An aspartate on an exposed helix marks the binding site considered here, on cytidine deaminase from Halostagnicola. Around it lie the enzyme's N-terminus and a neighbouring strand, and the starting design, a 72-residue minibinder, meets this surface with its second and third helices. All structures and binding effects described here are computed, not measured.

Target sequence: MNDETLVEMARDVQSKAHVPYSEYQVGAALETAAGDVYVGCNIENANYSNSLHAEEVAIAEAIKEGATEFERIAVSSSRRDGVTPCGMCRQTLAEFCGDDLRVICDEGESTSEYTLGELLPDTITEEMLE

Starting binder sequence: WREYLKELEEAIENKDAERQKALVSQLYQQGLISDRVFEKAYMAAVEALENGNDSELLKEAYQILVKYLDQA

Predicted structure:
Amino acid sequence: MNDETLVEMARDVQSKAHVPYSEYQVGAALETAAGDVYVGCNIENANYSNSLHAEEVAIAEAIKEGATEFERIAVSSSRRDGVTPCGMCRQTLAEFCGDDLRVICDEGESTSEYTLGELLPDTITEEMLE
Amino acid sequence: WREYLKELEEAIENKDAERQKALVSQLYQQGLISDRVFEKAYMAAVEALENGNDSELLKEAYQILVKYLDQA
Repeated sequence: MNDETLVEMARDVQSKAHVPYSEYQVGAALETAAGDVYVGCNIENANYSNSLHAEEVAIAEAIKEGATEFERIAVSSSRRDGVTPCGMCRQTLAEFCGDDLRVICDEGESTSEYTLGELLPDTITEEMLE
Repeated sequence: WREYLKELEEAIENKDAERQKALVSQLYQQGLISDRVFEKAYMAAVEALENGNDSELLKEAYQILVKYLDQA
């Protein structure tokens, strides 16, 4: 499966986002080592700190289904702006995924790719000291 | 959803996994299938596409969809 396929799934789920405040839809598609894919979209709360992020929804579903190893995650916003996981989502992903998790960010006609380690160079498990 | 059934059958007859993939997306966008059905059916269609529109893989995606839609 190519990376564009995973991005297409992230684009499909973003339309289900609940975003009455920002109108910024985000979708995520998370691929397991077994080849299964789990999707999630953002769900906003008037108290933005309680909002659920697309990446968190996707990995929560995967964990509920018993997945333990992950290969890549695609993230797409309604603006096709190369959105990357936020700091909290990077930490959540780091709880279950290795530094080599591929993070594919939808820019519309192209994609940007990172590893989780590149996005989170100082892991929580190493100090929390910056 | 009966109209989609005809289109799904045509996609299998024509060995057109790209169209099958597009139909799965359309069903999902219209709220006709759940996330879990979308995840499974879309990936089955992708597998068919990556294996030269394999007939058995095309049938797998079709069976996932029809089983769910027939129960709903």

Each step makes substitutions in the parent, the best binder so far.

Carrying F38S and E39Q, the binder is predicted to interact far more weakly than the parent, which is retained. In the third helix, binder Phe38 rests against target Met9 and Asp12, while binder Glu39 lies along target Val37, Tyr38 and Val39. It hydrogen-bonds to the backbone of that valine, Val39, despite the like charge of target Glu61 nearby. The variant has no reliable docked position. Losing the aromatic ring plausibly leaves a hollow, but either substitution could be responsible.

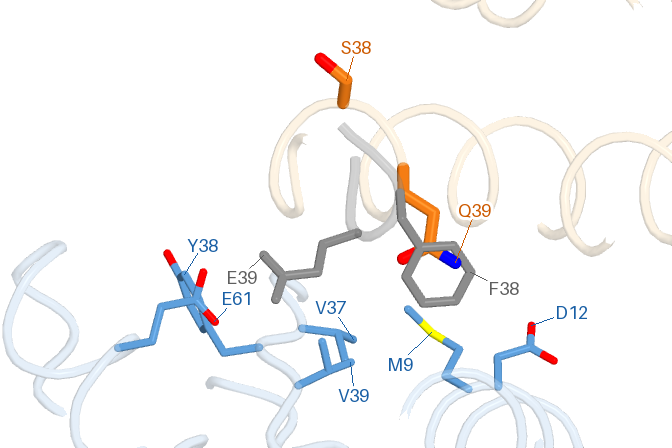
F38S and E39Q overlaid on the parent's pose near target Met9, Asp12 and Val39, with old side chains in gray, new ones in orange and target residues in blue. The close-ups each come from a single predicted structure, whose polar contacts are dashed; the text follows the consensus of the predictions, so the two can differ.

If the binder instead receives Q29E, E39F and Y42F, it is expected to bind much less strongly, and the parent stands. Binder Gln29, in the second helix, hydrogen-bonds to target Ser15 and the backbone of Asp12, and binder Tyr42 bonds to target Glu8 while touching Met9. Glutamate would bring negative charge toward that aspartate, and neither phenylalanine can preserve a side-chain hydrogen bond. The model cannot place this variant with confidence, and the causes cannot be separated.

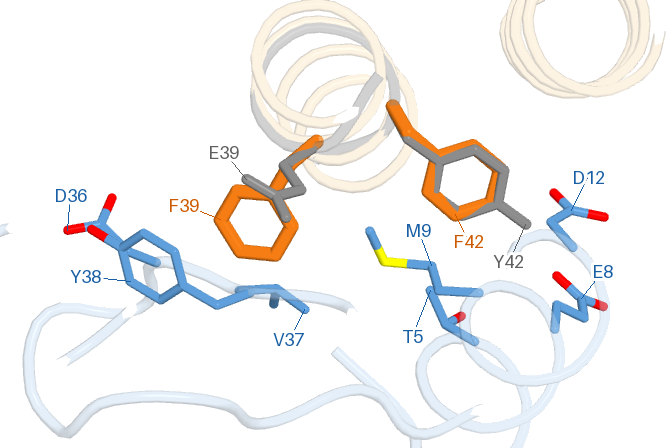
E39F and Y42F overlaid on the parent's pose near target Glu8, Met9, Val37 and Tyr38.

The predicted affinity of the M43V variant comes out ahead, and it becomes the parent. Binder Val43 touches target Met1, Met9 and Val37, just as methionine did, so the contacts alone do not explain the gain. A compact, less flexible side chain may fill this hydrophobic patch at a lower entropic cost.

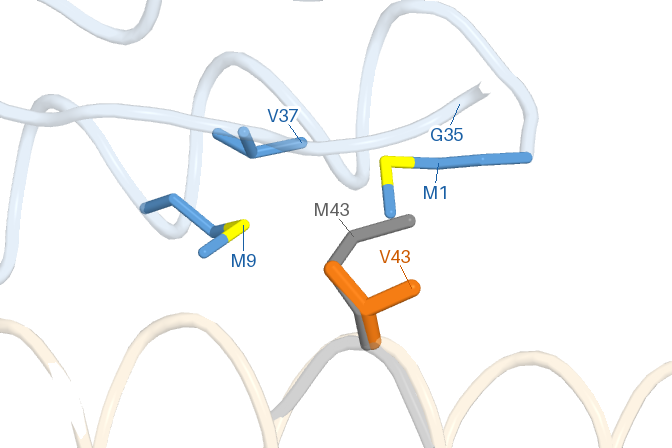
M43V beside target Met1, Met9 and Val37.

The consequence of Y42I for complex formation is a large predicted loss, so it is discarded. Binder Tyr42 offers a flat ring to target Met9 and a hydroxyl to Glu8; with isoleucine, no dependable complex emerges. Hydrophobicity alone appears insufficient here, and a side chain that branches near the backbone may fit poorly.

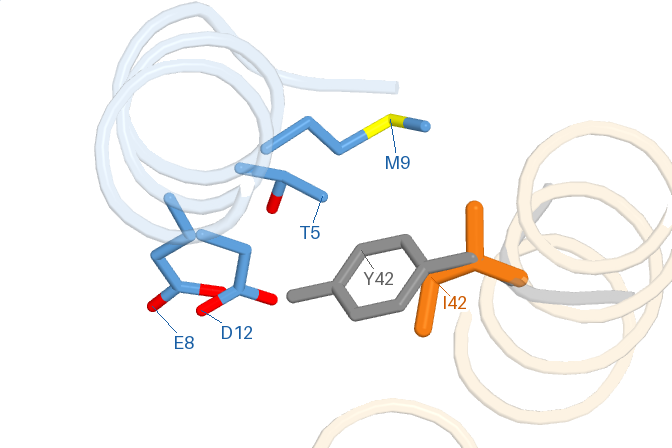
Y42I overlaid on the parent's pose near target Glu8, Met9 and Asp12.

With K21R, F38Y and A72Q, the binder forms a stronger modelled interaction, and all three are carried forward. Binder Tyr38 keeps the ring contacts with target Met9 and Asp12 and adds a hydrogen bond to the aspartate. Binder Arg21 only grazes target Thr5 and Glu8, whereas lysine formed a salt bridge with Glu8. Position 72, at the binder's end, makes no lasting contact in either form. The new hydroxyl is an attractive explanation, although it is not tested alone.

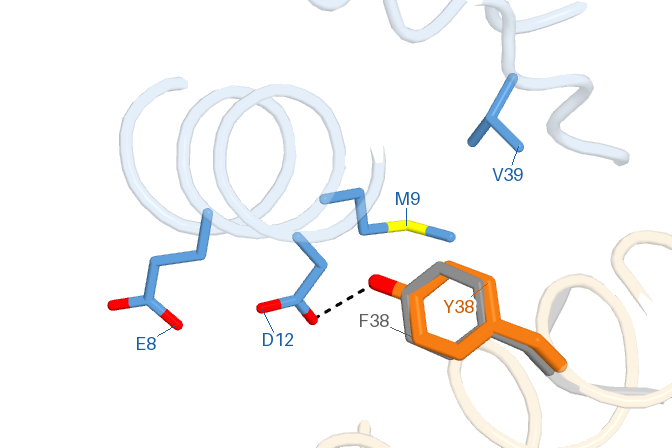
F38Y beside target Met9 and Asp12.

Given Y28F, the binder is expected to bind about as strongly, and the parent is unchanged. Either ring at this second-helix position lies against target Asp12, Val13 and Lys16, and the backbone hydrogen bond with Lys16 persists. This tyrosine's hydroxyl therefore seems dispensable.

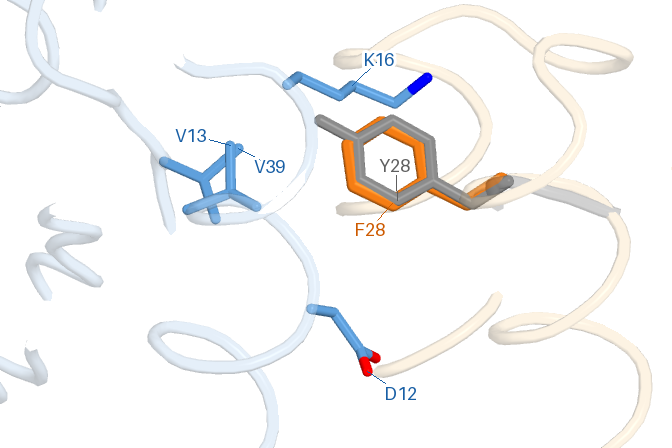
Y28F beside target Asp12, Val13 and Lys16.

Set against the parent, the Y38W variant falls far behind in computed affinity and is dropped. Tryptophan still touches target Met9 and Asp12 and also reaches Val39, but the hydrogen bond to Asp12 disappears. Binder Ser25 and Gln29 also lose their bonds to that aspartate, and binder Tyr28 parts from target Val13. The larger ring probably wedges the second helix away, costing more than its extra surface earns.

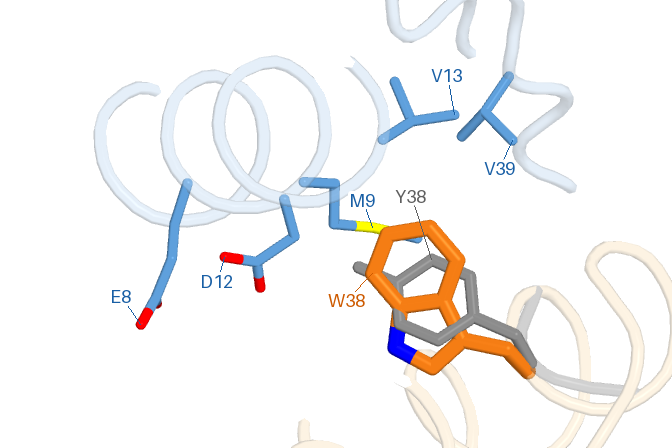
Y38W among target Met9, Asp12, Val13 and Val39.

Combining R21D, D35Y and Y42W brings a large predicted loss in complex formation, and none is kept. In the parent, binder Arg21 brushes target Thr5 and Glu8, binder Asp35 touches target Val39, and binder Tyr42 covers target Met9. The variant finds no convincing pose. Repulsion between the new aspartate and target Glu8, or crowding by either large ring, could account for this.

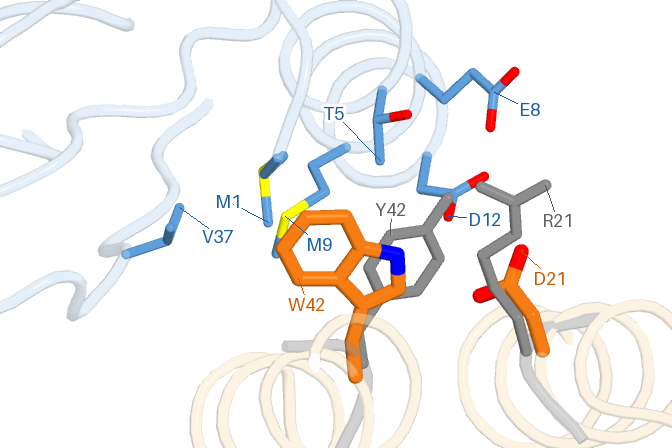
Y42W and R21D overlaid on the parent's pose near target Thr5, Glu8 and Met9.

Carrying E50D, the binder roughly matches the parent in predicted binding and does not replace it. The shorter acid in the third helix still hydrogen-bonds to the backbone of target Met1, although binder Arg36 loses touch with target Tyr38. Either carboxylate apparently serves at the target's N-terminus.

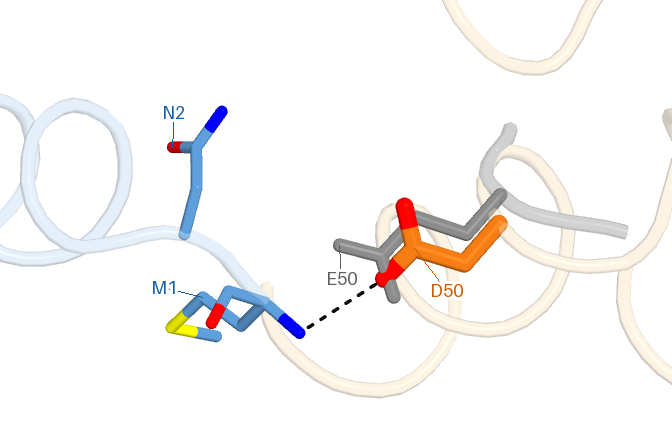
E50D beside target Met1 and Asn2.

If V46A is introduced, the binder is expected to bind more strongly, and this variant becomes the parent. Valine touched target Met1 and Thr5, whereas alanine touches only Thr5. Elsewhere, binder Tyr42 now reaches target Thr5, and binder Arg36 trades its contact with target Tyr38 for a salt bridge to Glu61. The smaller side chain, which also favors helix formation, may let the whole third helix settle more comfortably.

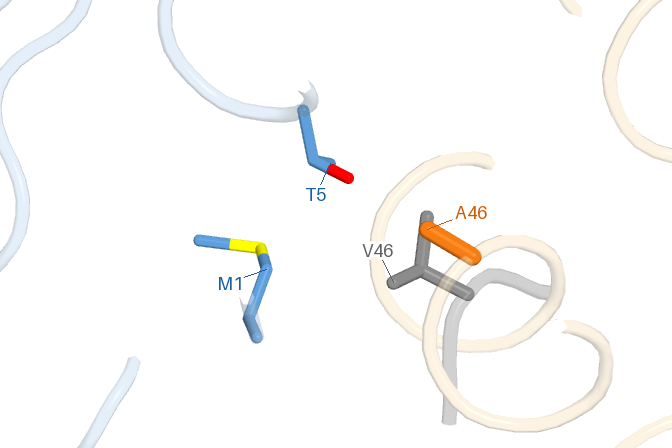
V46A beside target Met1 and Thr5.

The modelled affinity of the variant with Y28W and E50L comes out behind, leaving the parent in place. Binder Trp28 retains the tyrosine's contacts and adds target Val39. Binder Glu50, however, had hydrogen-bonded to the backbone of target Met1 and Asn2 and to the asparagine itself, while leucine merely touches Asn2. Binder Asp35 also leaves target Val39, the salt bridge from binder Arg36 breaks, and binder Glu39 nears the like charge of target Glu61. Added bulk and lost polar bonds may both contribute.

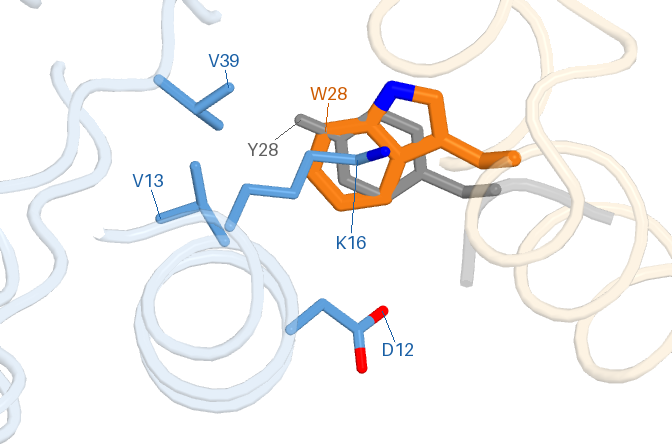
Y28W beside target Asp12, Val13, Lys16 and Val39.

For D35G, Y42S and E47R together, the prediction is a loss in binding, and they are set aside. Binder Gly35 gives up target Val39, binder Ser42 keeps target Met9 but not Thr5, and binder Arg47 lacks even the glutamate's glancing contact with target Met1. Binder Val43 also slips from target Met9. The third helix seems to cover the target less fully, though no single substitution can be blamed.

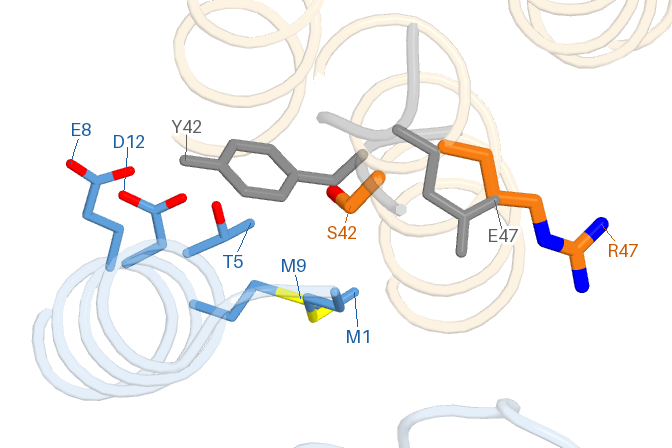
Y42S and E47R near target Met1, Thr5 and Met9.

With Y28F and E39S, the binder makes a stronger predicted interaction than the parent, and both are adopted. Binder Phe28 again preserves the tyrosine's contacts. Binder Ser39 gives up the glutamate's broad contact with the target strand and its bond to the Val39 backbone, bonding instead to the backbone of Val37. Binder Arg36 now also bonds to that backbone and rests against target Tyr38. Because Y28F alone was neutral in an earlier parent, serine is the likelier contributor, perhaps by making room for the arginine and removing an acid from the vicinity of target Glu61.

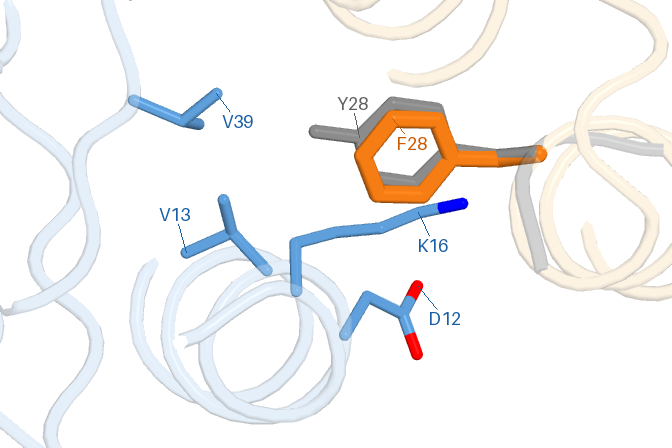
Y28F beside target Asp12, Val13 and Lys16.

A binder bearing L58M is expected to bind about as well as the parent, which stays. Neither side chain at this fourth-helix position steadily touches the target. A hydrogen bond appears between binder Glu50 and target Thr5, without evident benefit.

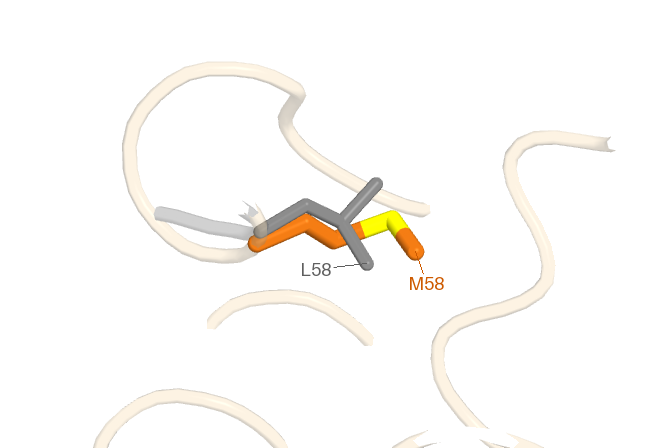
L58M, with no target residue close enough to be drawn.

The variant with Q29R and Y42M trails the parent in computed affinity and is not retained. Binder Arg29 forms a salt bridge with target Asp12 but sacrifices the glutamine's hydrogen bonds to Ser15 and the Asp12 backbone. Binder Met42 touches target Met9 but misses Thr5, and binder Val43 loses target Met9, as it did alongside Ser42. An added salt bridge evidently need not compensate for losses in fit.

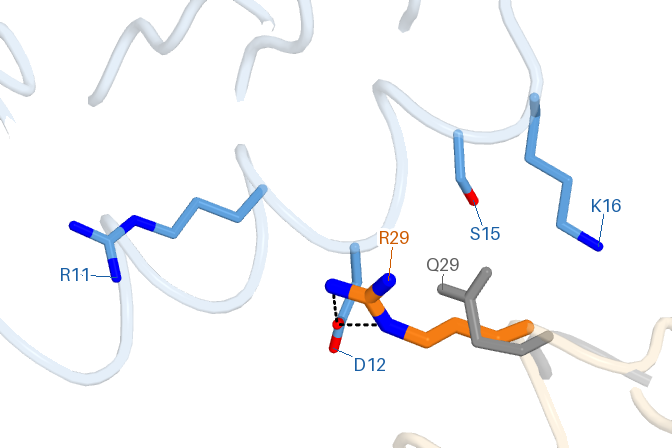
Q29R near target Asp12, Ser15 and Lys16.

Introducing R36E and E50S results in a predicted loss in complex formation, so the parent is kept. Binder Arg36 had bonded to the backbone of target Val37 and lain against Tyr38 and Glu61, while binder Glu50 held target Met1 and Asn2. Neither replacement maintains a contact. Glutamate may be repelled by target Glu61, and serine is probably too short, but their shares of the loss are unknown.

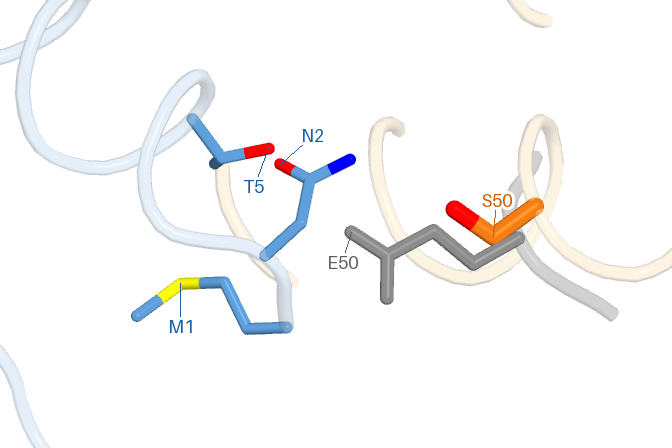
E50S near target Met1, Asn2 and Thr5.

The best design overall carries K21R, Y28F, F38Y, E39S, M43V, V46A and A72Q. It has a confidently modelled interface and is predicted to bind far better than the starting design.

Final binder sequence: WREYLKELEEAIENKDAERQRALVSQLFQQGLISDRVYSKAYVAAAEALENGNDSELLKEAYQILVKYLDQQ

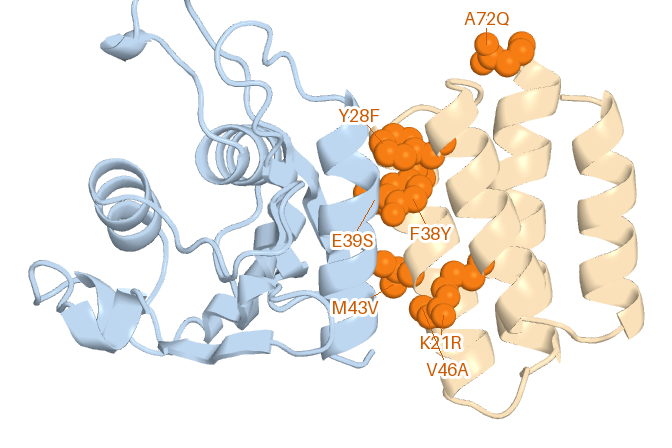
The final complex, with the target in pale blue, the binder in pale orange and side chains that differ from the start as orange spheres.

On this target, the predictions favor surrounding Asp12 with neutral hydrogen-bonding groups, supplied by binder Ser25, Gln29 and Tyr38. Phenylalanine or tyrosine suits binder position 28, against target Val13 and Lys16, and tyrosine suits position 42, over target Thr5 and Met9. Small side chains do well along the third helix: valine at 43 against the hydrophobic patch, alanine at 46 against target Thr5, and probably serine at 39 beside the strand. At the edges, the models favor arginine at binder position 36, near target Glu61, and a carboxylate at 50 for the target's N-terminus.

The clearest substitutions to avoid are tryptophan at binder position 38 and isoleucine at 42. On the weaker evidence of combined substitutions, the predictions also discourage other replacements of binder Tyr42, removal of the ring at 38, new acids facing the target's carboxylates, and loss of the polar bonds at 29, 36 and 50.